The target is a protein adenylyltransferase from Archaea, and the sequence shown may be only one domain of it.

Target sequence: MDEKLQLSEEIKNKIISILVRHGIKKILVFGSYARNEATPHSDLDLIVEFPEGSTLLDHIGIEFELSEILNMKIDLLSQNGISPYIKDKIMKEAIVIYG

Starting binder, a minibinder of 78 residues: QPLITIDDIKEFRDRSLKQFADAAAKKESKETKESYFNSFLRLKRLLIEEANRQGTLTDEMVEVLDATEEANLAVVNQ

A model of the two together, with the target as the first chain:
Amino acid sequence: MDEKLQLSEEIKNKIISILVRHGIKKILVFGSYARNEATPHSDLDLIVEFPEGSTLLDHIGIEFELSEILNMKIDLLSQNGISPYIKDKIMKEAIVIYG
Amino acid sequence: QPLITIDDIKEFRDRSLKQFADAAAKKESKETKESYFNSFLRLKRLLIEEANRQGTLTDEMVEVLDATEEANLAVVNQ
């Protein structure tokens, strides 16, 4: 088995626990982790739909929380906040990990 | 949507400075620190754009964010 640094079940479960606590119902991974190209230095790229009433400050706080708990660089994107062109590119490679 | 205040910007500054101080203490690679810096730039842009959209952006907010950027960049370059 060719073992690249991918998302372990432990890390996946931590991500899910944190994001669900904040009301998130669906979580997708994109970028190098989704393309099976991740290395120990890779950012973990996540895209979610934030619940109604969420603020930019909630978004920023959640990104800091994920980074702190996981000891990983996290890029957390809002599905509603990205351009249609970028959204289309992301959704073609994205993998649902929850929801 | 709550209005963005100077206190919100200062909280963002404090959390970002802590992240970079922790990275320095852990002796993270320059590559890792650059990744944190790119994320900081993205979040700074989002805050400025939203404060501007709300009509709440002030010179003080920009000064705090620019000073934070300068401090974080120094950590990347050490």
């Amino acid at each position: 088995m060719d073992e690249k640094l991918q998302l372990s079940e432990e890390i996946k479960n931590k991500i899910i626990s944190i994001l669900v606590r904040h009301g998130i119902k669906k979580i997708l991974v994109f970028g190098s982790y989704a393309r099976n190209e991740a290395t120990p230095h890779s950012d973990l790229d996540l895209i979610v739909e934030f619940p109604e009433g969420s603020t930019l400050l909630d978004h920023i706080g959640i990104e800091f929380e994920l980074s702190e708990i996981l000891n990983m660089k996290i890029d957390l994107l809002s599905q509603n906040g990205i351009s249609p062109y970028i959204k289309d590119k992301i959704m073609k490679e994205a993998i649902v990990i929850y929801g | 949507q709550p209005l963005i205040t100077i206190d919100d910007i200062k909280e963002f500054r404090d959390r970002s400075l802590k992240q970079f101080a922790d990275a320095a203490a852990k002796k993270e690679s320059k590559e890792t620190k650059e990744s944190y810096f790119n994320s900081f730039l993205r979040l700074k842009r989002l805050l400025i754009e939203e404060a501007n959209r709300q009509g709440t952006l002030t010179d003080e907010m920009v000064e705090v964010l620019d000073a934070t950027e300068e401090a974080n960049l120094a950590v990347v370059n050490q």

All structures and binding outcomes described here are computed, and none has been measured.

Trial 1 makes two swaps in the binder: phenylalanine 12 to histidine and leucine 46 to isoleucine. In the parent, Phe12 on helix 1 lies against Ile60 and Phe64 of the target's helical surface, while Leu46 on helix 2 rests on the target's Leu56. The predicted effect is strongly negative, and the parent is kept. The model gives no reliable placement for either new side chain, so the contacts cannot explain the loss. Histidine is more polar than phenylalanine and probably suits a greasy patch less well, but the two swaps are not separated.

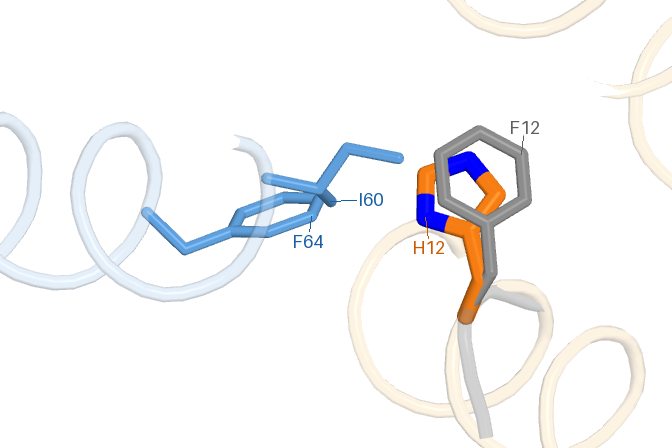
Close-up of phenylalanine 12 (gray) to histidine (orange), laid onto the earlier design's pose, with target residues Ile60 and Phe64 in blue. Only one of the repeated predictions is pictured each time, with dashes for its possible hydrogen bonds; the text follows the consensus of the predictions, so the two can differ.

Trial 2 changes glutamate 31 to lysine. Glu31 sits on helix 2 of the binder and packs against the target's His41, in a loop. The modelled interface improves, and Lys31 is carried into the parent. The new lysine holds no steady contact with the target, although the binder's Ser39 gains a hydrogen bond to the target's Lys73. The contacts leave the gain largely unexplained; replacing a negative charge with a positive one may suit a site that contains several acidic residues.

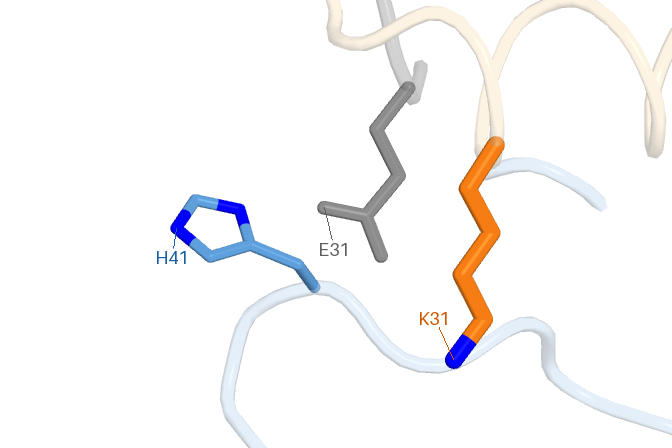
Close-up of glutamate 31 to lysine, with target residue His41.

Trial 3 pairs glutamine 1 to serine with arginine 15 to isoleucine. The side chain of Gln1, in the binder's leading loop, hydrogen-bonds to the target's backbone at Ser54 and Leu56 and packs on Thr55. Arg15, on helix 1, lies along the target's Phe64 and forms a salt bridge with its Glu68. This variant is predicted to bind much worse, so the parent stands. Neither new residue can be placed with confidence. Isoleucine has no charge to offer Glu68, which probably contributes, but the share belonging to each swap is unknown.

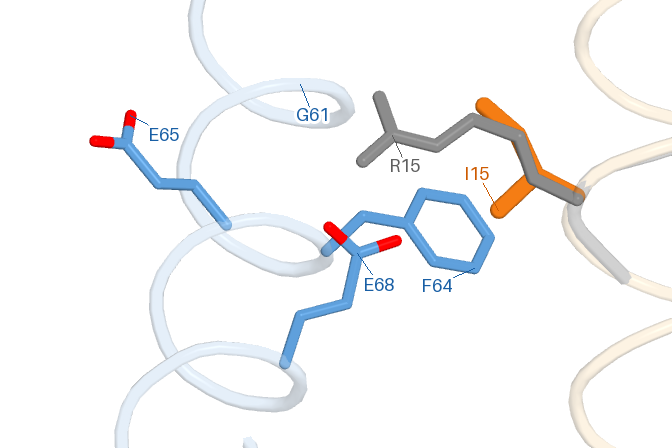
Close-up of arginine 15 to isoleucine, laid onto the earlier design's pose, with target residues Gly61, Phe64, Glu65 and Glu68.

Trial 4 combines proline 2 to lysine with threonine 32 to glutamine. Pro2, in the leading loop, packs on the target's Thr55; Thr32, on helix 2, has no steady contact with the target. The pair is predicted to bind better than the parent, and both swaps are carried forward. Gln32 now packs on the target's His41 and hydrogen-bonds to it, whereas Lys2 only grazes Thr55 and the neighboring Gln1 loses its contacts with the target. The longer, polar glutamine probably helps by reaching His41, though the pair was never split.

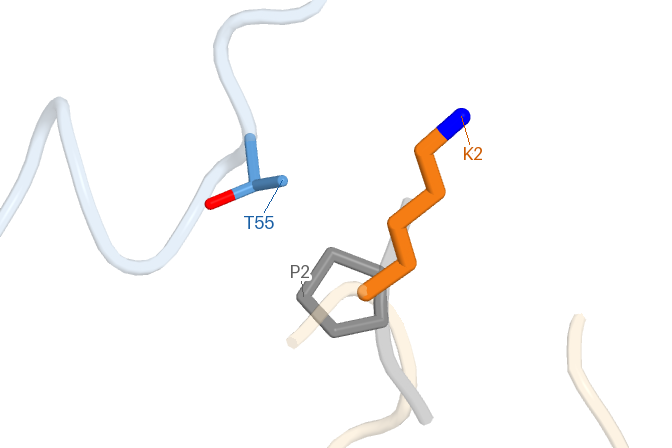
Close-up of proline 2 to lysine, with target residue Thr55.

Trial 5 changes lysine 26 to asparagine. Lys26, on helix 1, hydrogen-bonds to Asn71 in a loop of the target. The predicted effect is negative, and the parent is unchanged. Asn26 makes no steady contact with the target. Asparagine is polar too, but it is much shorter than lysine and probably falls short of Asn71.

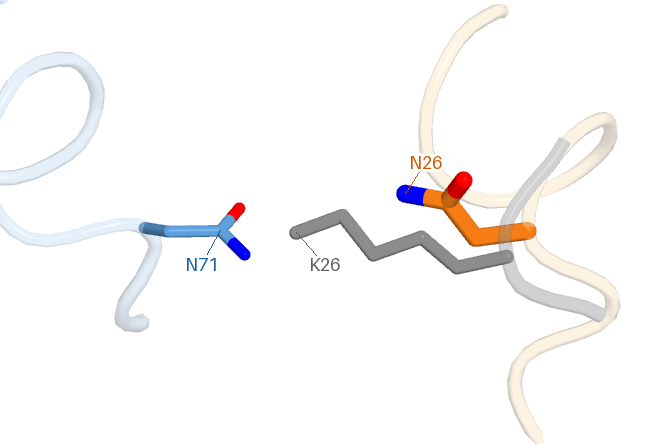
Close-up of lysine 26 to asparagine, with target residue Asn71.

Trial 6 puts a large aromatic residue in a small one's place: serine 35 to tyrosine. Ser35, on helix 2, hydrogen-bonds to Asp43 in a target loop. The modelled interface deteriorates badly, and serine remains in the parent. Tyr35 has no dependable position in the model. Its bulk is a likely problem where a small side chain fitted before.

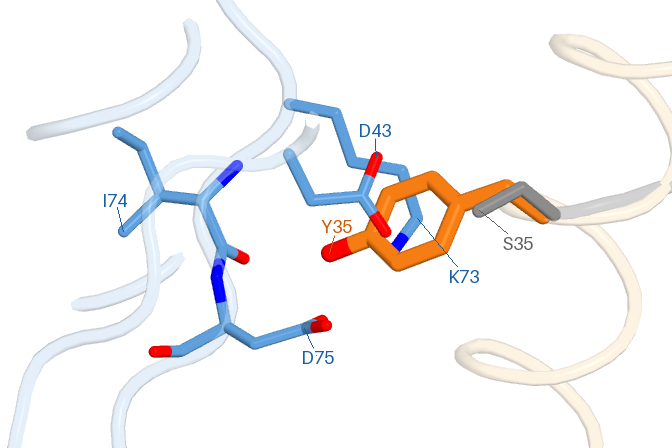
Close-up of serine 35 to tyrosine, laid onto the earlier design's pose, with target residues Asp43, Lys73, Ile74 and Asp75.

Trial 7 changes aspartate 8 to glutamine. Asp8, on helix 1, packs against the target's Leu57. Predicted binding is much worse, so the swap is dropped. Gln8 still packs on Leu57, and the contacts therefore do not explain the result. The swap removes a negative charge, but nothing in the modelled interface shows why that charge would matter.

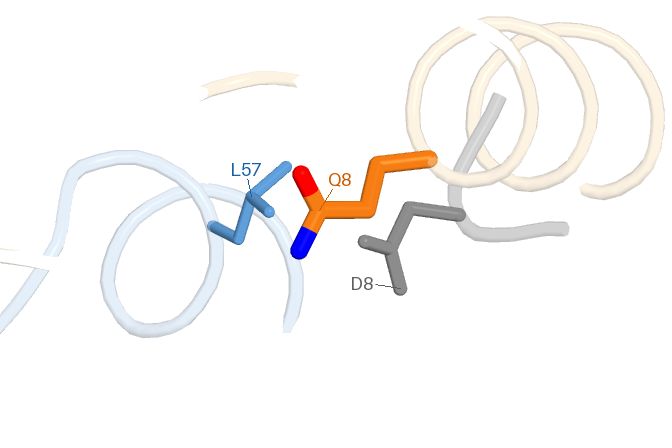
Close-up of aspartate 8 to glutamine, with target residue Leu57.

Trial 8 takes serine 39 to tyrosine. In the parent, Ser39 on helix 2 hydrogen-bonds to two target residues, Lys73 and Asp75. The predicted effect is negative, and large; the parent stays as it was. The model finds no trustworthy placement for Tyr39. The likely reason is size, since tyrosine is far bulkier than the serine it replaces.

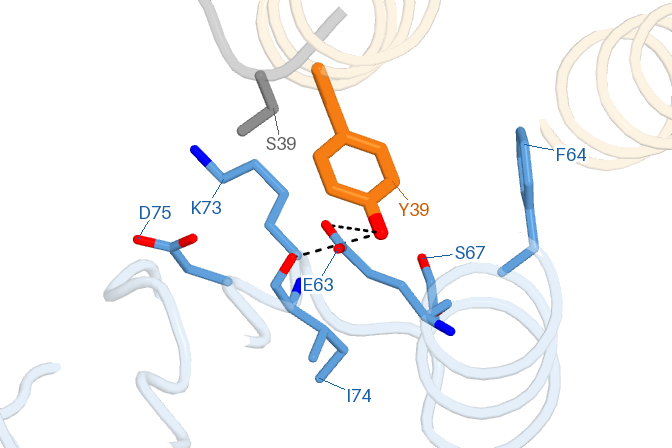
Close-up of serine 39 to tyrosine, with target residues Glu63, Phe64, Ser67, Lys73, Ile74 and Asp75.

Trial 9 returns to the same position with serine 39 to tryptophan, again replacing the hydrogen bonds to the target's Lys73 and Asp75. This variant, too, is predicted to bind much worse, and the parent is retained. Here the new residue is placed: Trp39 packs on the target's Glu63 and Phe64 and hydrogen-bonds to Glu63. Around it, the binder's Gln19 gains a bond to Ser67, Leu43 packs on Phe64, and Ser35 exchanges its bond to Asp43 for one to Lys73. These gains do not rescue the design, probably because so large a side chain disturbs the original fit.

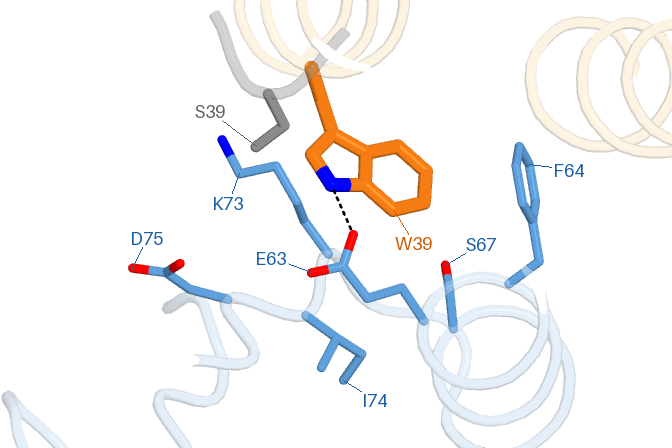
Close-up of serine 39 to tryptophan, with target residues Glu63, Phe64, Ser67, Lys73, Ile74 and Asp75.

Trial 10 makes two swaps to phenylalanine, at leucine 3 and leucine 47. Leu3, in the leading loop, has no steady contact with the target; Leu47, on helix 2, packs on the target's Leu56 and Ile60. The modelled interface deteriorates sharply, and neither swap is kept. Phe3 remains without a steady contact, while Phe47 packs on Leu57 and Ile60 in place of Leu56 and Ile60. The binder's Gln32 also loses its hydrogen bond to His41. The larger ring at position 47 may fit less neatly, but the two swaps cannot be told apart.

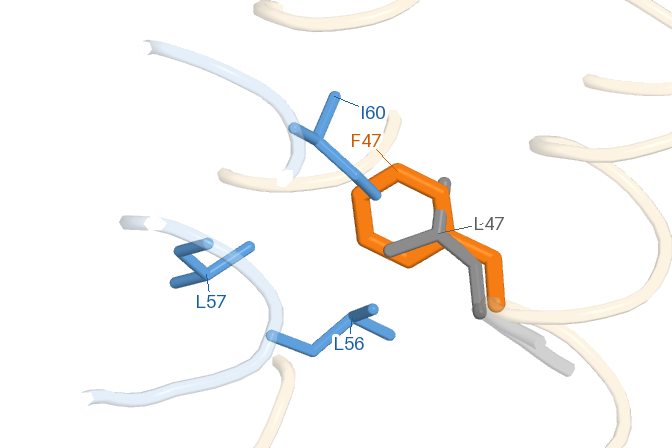
Close-up of leucine 47 to phenylalanine, with target residues Leu56, Leu57 and Ile60.

Trial 11 changes tyrosine 36 to aspartate. Tyr36, on helix 2, packs against the target's Lys73. Predicted binding falls by a large margin, and tyrosine stays. Asp36 still touches Lys73, but Gln32 no longer packs on His41. An opposite charge beside the lysine evidently does not make up for the change in the model; the loss of the broad aromatic ring is a plausible cause.

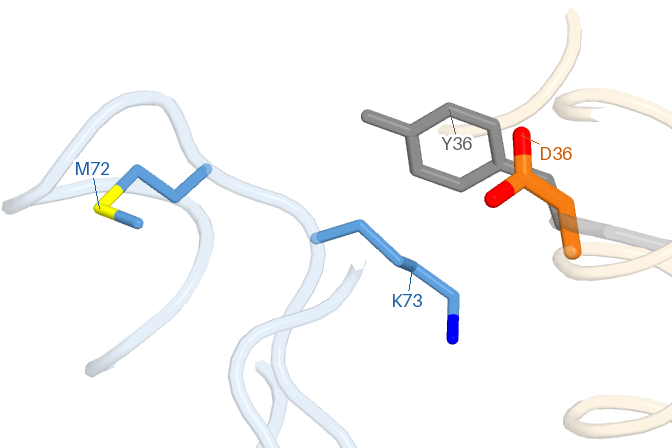
Close-up of tyrosine 36 to aspartate, with target residues Met72 and Lys73.

Trial 12 tests lysine 26 to histidine, at the position where lysine hydrogen-bonds to the target's Asn71. The swap is predicted to bind worse, and the parent keeps its lysine. His26 has only a marginal contact with Asn71, and the hydrogen bond is gone. Histidine, like asparagine, is shorter than lysine, so reach is again the likely shortfall.

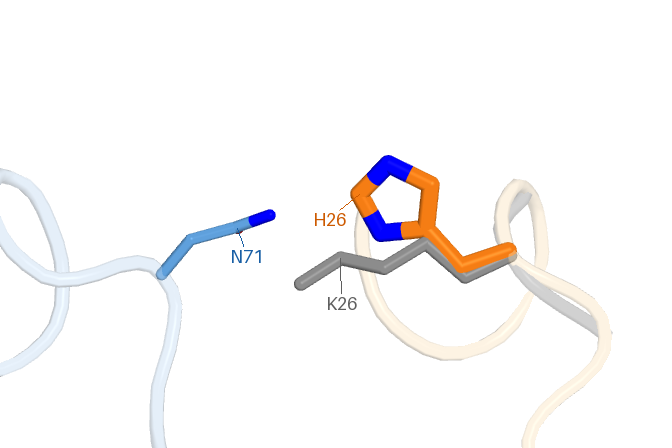
Close-up of lysine 26 to histidine, with target residue Asn71.

Trial 13 changes serine 35 to aspartate, replacing the side chain that bonds to the target's Asp43. The predicted effect is strongly negative, and the swap is not carried forward. Asp35 has no confident placement. Two negative charges facing each other, one on the binder and one on the target, would be expected to repel.

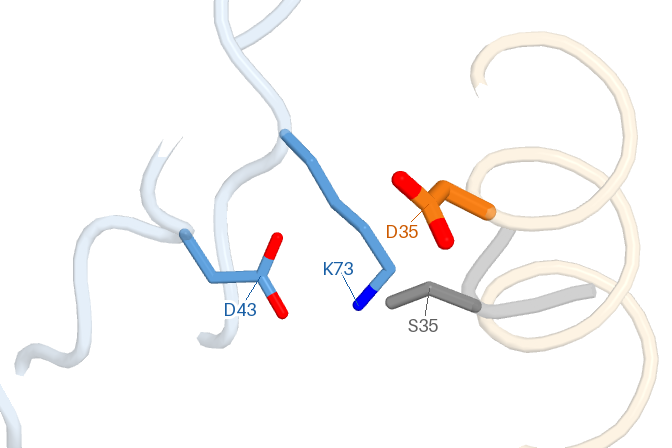
Close-up of serine 35 to aspartate, with target residues Asp43 and Lys73.

Trial 14 takes serine 35 to alanine, a swap that keeps the side chain small but removes the hydroxyl that can bond to Asp43. The modelled interface again deteriorates greatly, leaving the parent in place. Ala35 packs on the target's Lys73 but makes no hydrogen bond to Asp43. Because alanine adds neither bulk nor charge, the missing polar group is the likely cause.

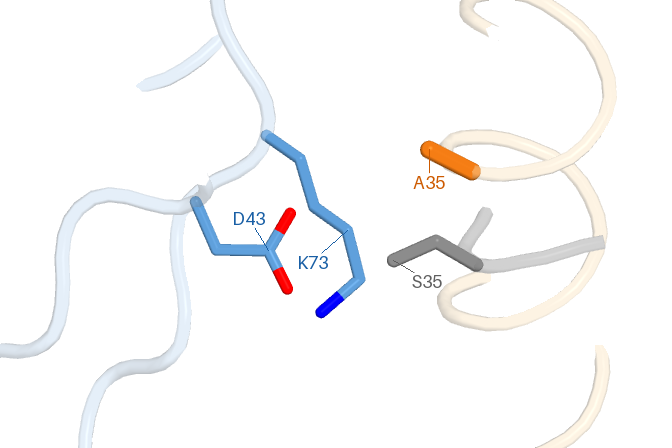
Close-up of serine 35 to alanine, with target residues Asp43 and Lys73.

Trial 15 changes leucine 43 to phenylalanine. Leu43, on helix 2, packs on the target's Ile60. The variant is predicted to bind far better than the parent, and Phe43 is carried forward. It packs on both Ile60 and Glu63. Elsewhere, the binder's Arg42 loses its salt bridge with Asp75, and Glu50 no longer packs on Leu56. The larger aromatic surface probably covers more of the target's helix, outweighing those losses in the model.

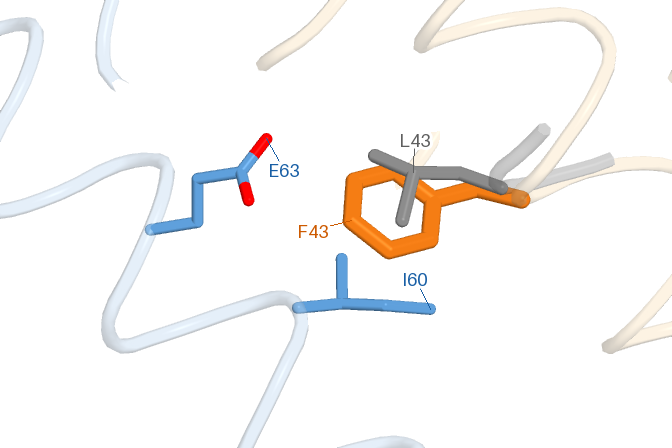
Close-up of leucine 43 to phenylalanine, with target residues Ile60 and Glu63.

Trial 16 joins arginine 15 to histidine with arginine 42 to tyrosine. Arg15 packs on the target's Phe64 and forms a salt bridge with Glu68; Arg42, on helix 2, has only a slight contact with Glu63. The predicted effect is heavily negative, so both arginines stay. His15 still packs on Phe64 but no longer bridges to Glu68, and Tyr42 has no steady contact, even as Phe43 gains packing on Leu56. The lost charge pairing at position 15 is a reasonable suspect, though the swaps came together.

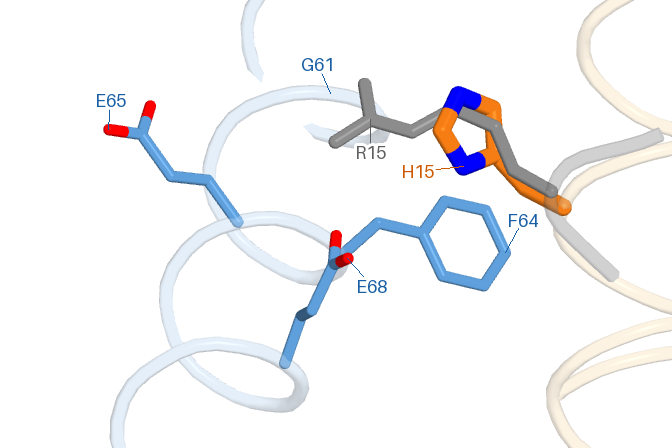
Close-up of arginine 15 to histidine, with target residues Gly61, Phe64, Glu65 and Glu68.

Trial 17 pairs leucine 46 to tyrosine with glutamate 50 to asparagine, both on helix 2. Leu46 packs on the target's Leu56, and Glu50 lightly touches the same residue. This pair is predicted to bind much worse, and the parent is kept. Tyr46 packs on Ile60 instead of Leu56, while Asn50 has no steady contact. Tyrosine is bulkier and more polar than leucine, which may spoil the fit, but the individual effects remain unknown.

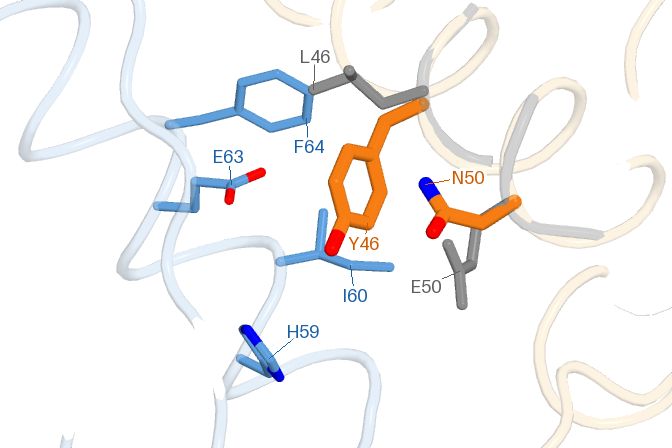
Close-up of leucine 46 to tyrosine and glutamate 50 to asparagine, with the old binder laid onto the new pose and target residues His59, Ile60, Glu63 and Phe64.

Trial 18 changes leucine 47 to methionine. Leu47 packs on the target's Leu56 and Ile60. The predicted effect is close to neutral, and the parent keeps leucine. Met47 packs on the same two residues. Both side chains are nonpolar and similar in size, which probably explains why the model hardly distinguishes them.

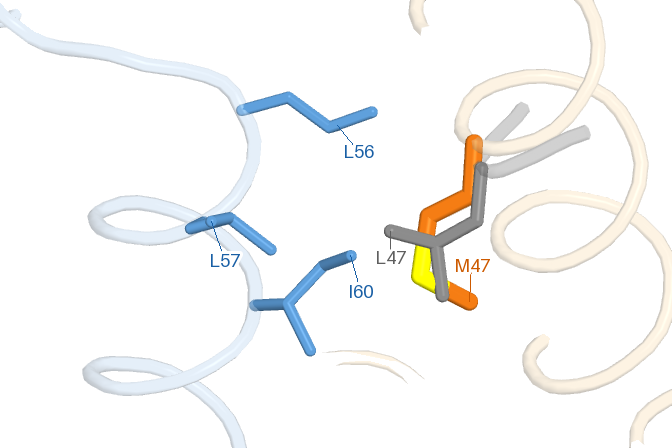
Close-up of leucine 47 to methionine, with target residues Leu56, Leu57 and Ile60.

Trial 19 changes serine 39 to valine. In this parent, Ser39 hydrogen-bonds to the target's Lys73. The modelled interface deteriorates by a wide margin, and the swap is rejected. Val39 only brushes Glu63, although Arg42 regains a salt bridge with Asp75. Valine cannot form the side-chain hydrogen bonds available to serine, a likely reason for the loss.

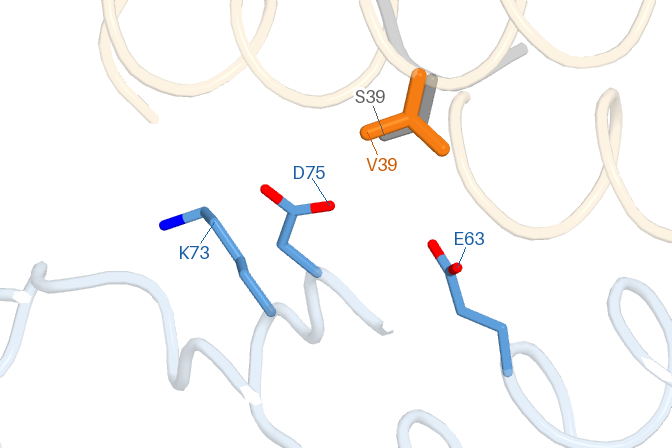
Close-up of serine 39 to valine, with target residues Glu63, Lys73 and Asp75.

The best design overall is therefore the parent from trial 15, which carries Lys2, Lys31, Gln32 and Phe43. It is predicted to bind far better than the starting binder.

Final binder sequence: QKLITIDDIKEFRDRSLKQFADAAAKKESKKQKESYFNSFLRFKRLLIEEANRQGTLTDEMVEVLDATEEANLAVVNQ

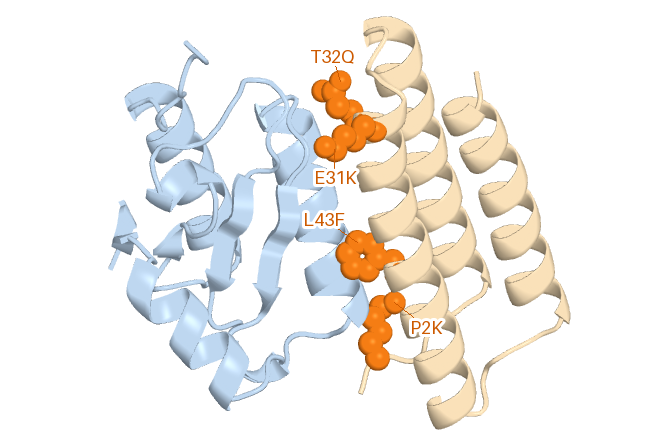
The whole final complex, with the target in pale blue, the binder in pale orange and the side chains that differ from the start as orange spheres.

For this target, the predictions favor a nonpolar face on the binder set against the target's Leu56, Leu57, Ile60 and Phe64, bordered by well-matched polar contacts. The clearest preference is at position 43, where phenylalanine is favored over leucine. Position 47 accepts leucine or methionine about equally; phenylalanine there was tried only alongside another swap. Phe12 and Leu46 also belong to this face, but their replacements always came in pairs, so the case for keeping them is suggestive.

At the polar edge, positions 35 and 39 favor serine, small and able to hydrogen-bond. Tyrosine, aspartate and alanine all fare much worse at 35, as do tyrosine, tryptophan and valine at 39. Bulk is best avoided at both positions, as is added negative charge near the target's Asp43, and being small is not enough without the hydroxyl. Position 26 favors the long reach of lysine toward Asn71, and position 36 favors tyrosine over aspartate beside Lys73.

Arg15 offers a positive charge to Glu68 and is probably worth keeping, although both of its replacements came with a second swap. Lysine is favored over glutamate at position 31, and Lys2 with Gln32 is favored as a pair, with Gln32 reaching His41. Asp8 is favored over glutamine for reasons the contacts do not reveal. The broader lesson is that new contacts alone do not guarantee a better prediction: Trp39 gains several and still fares much worse, while Phe43 comes out far ahead despite losing some nearby.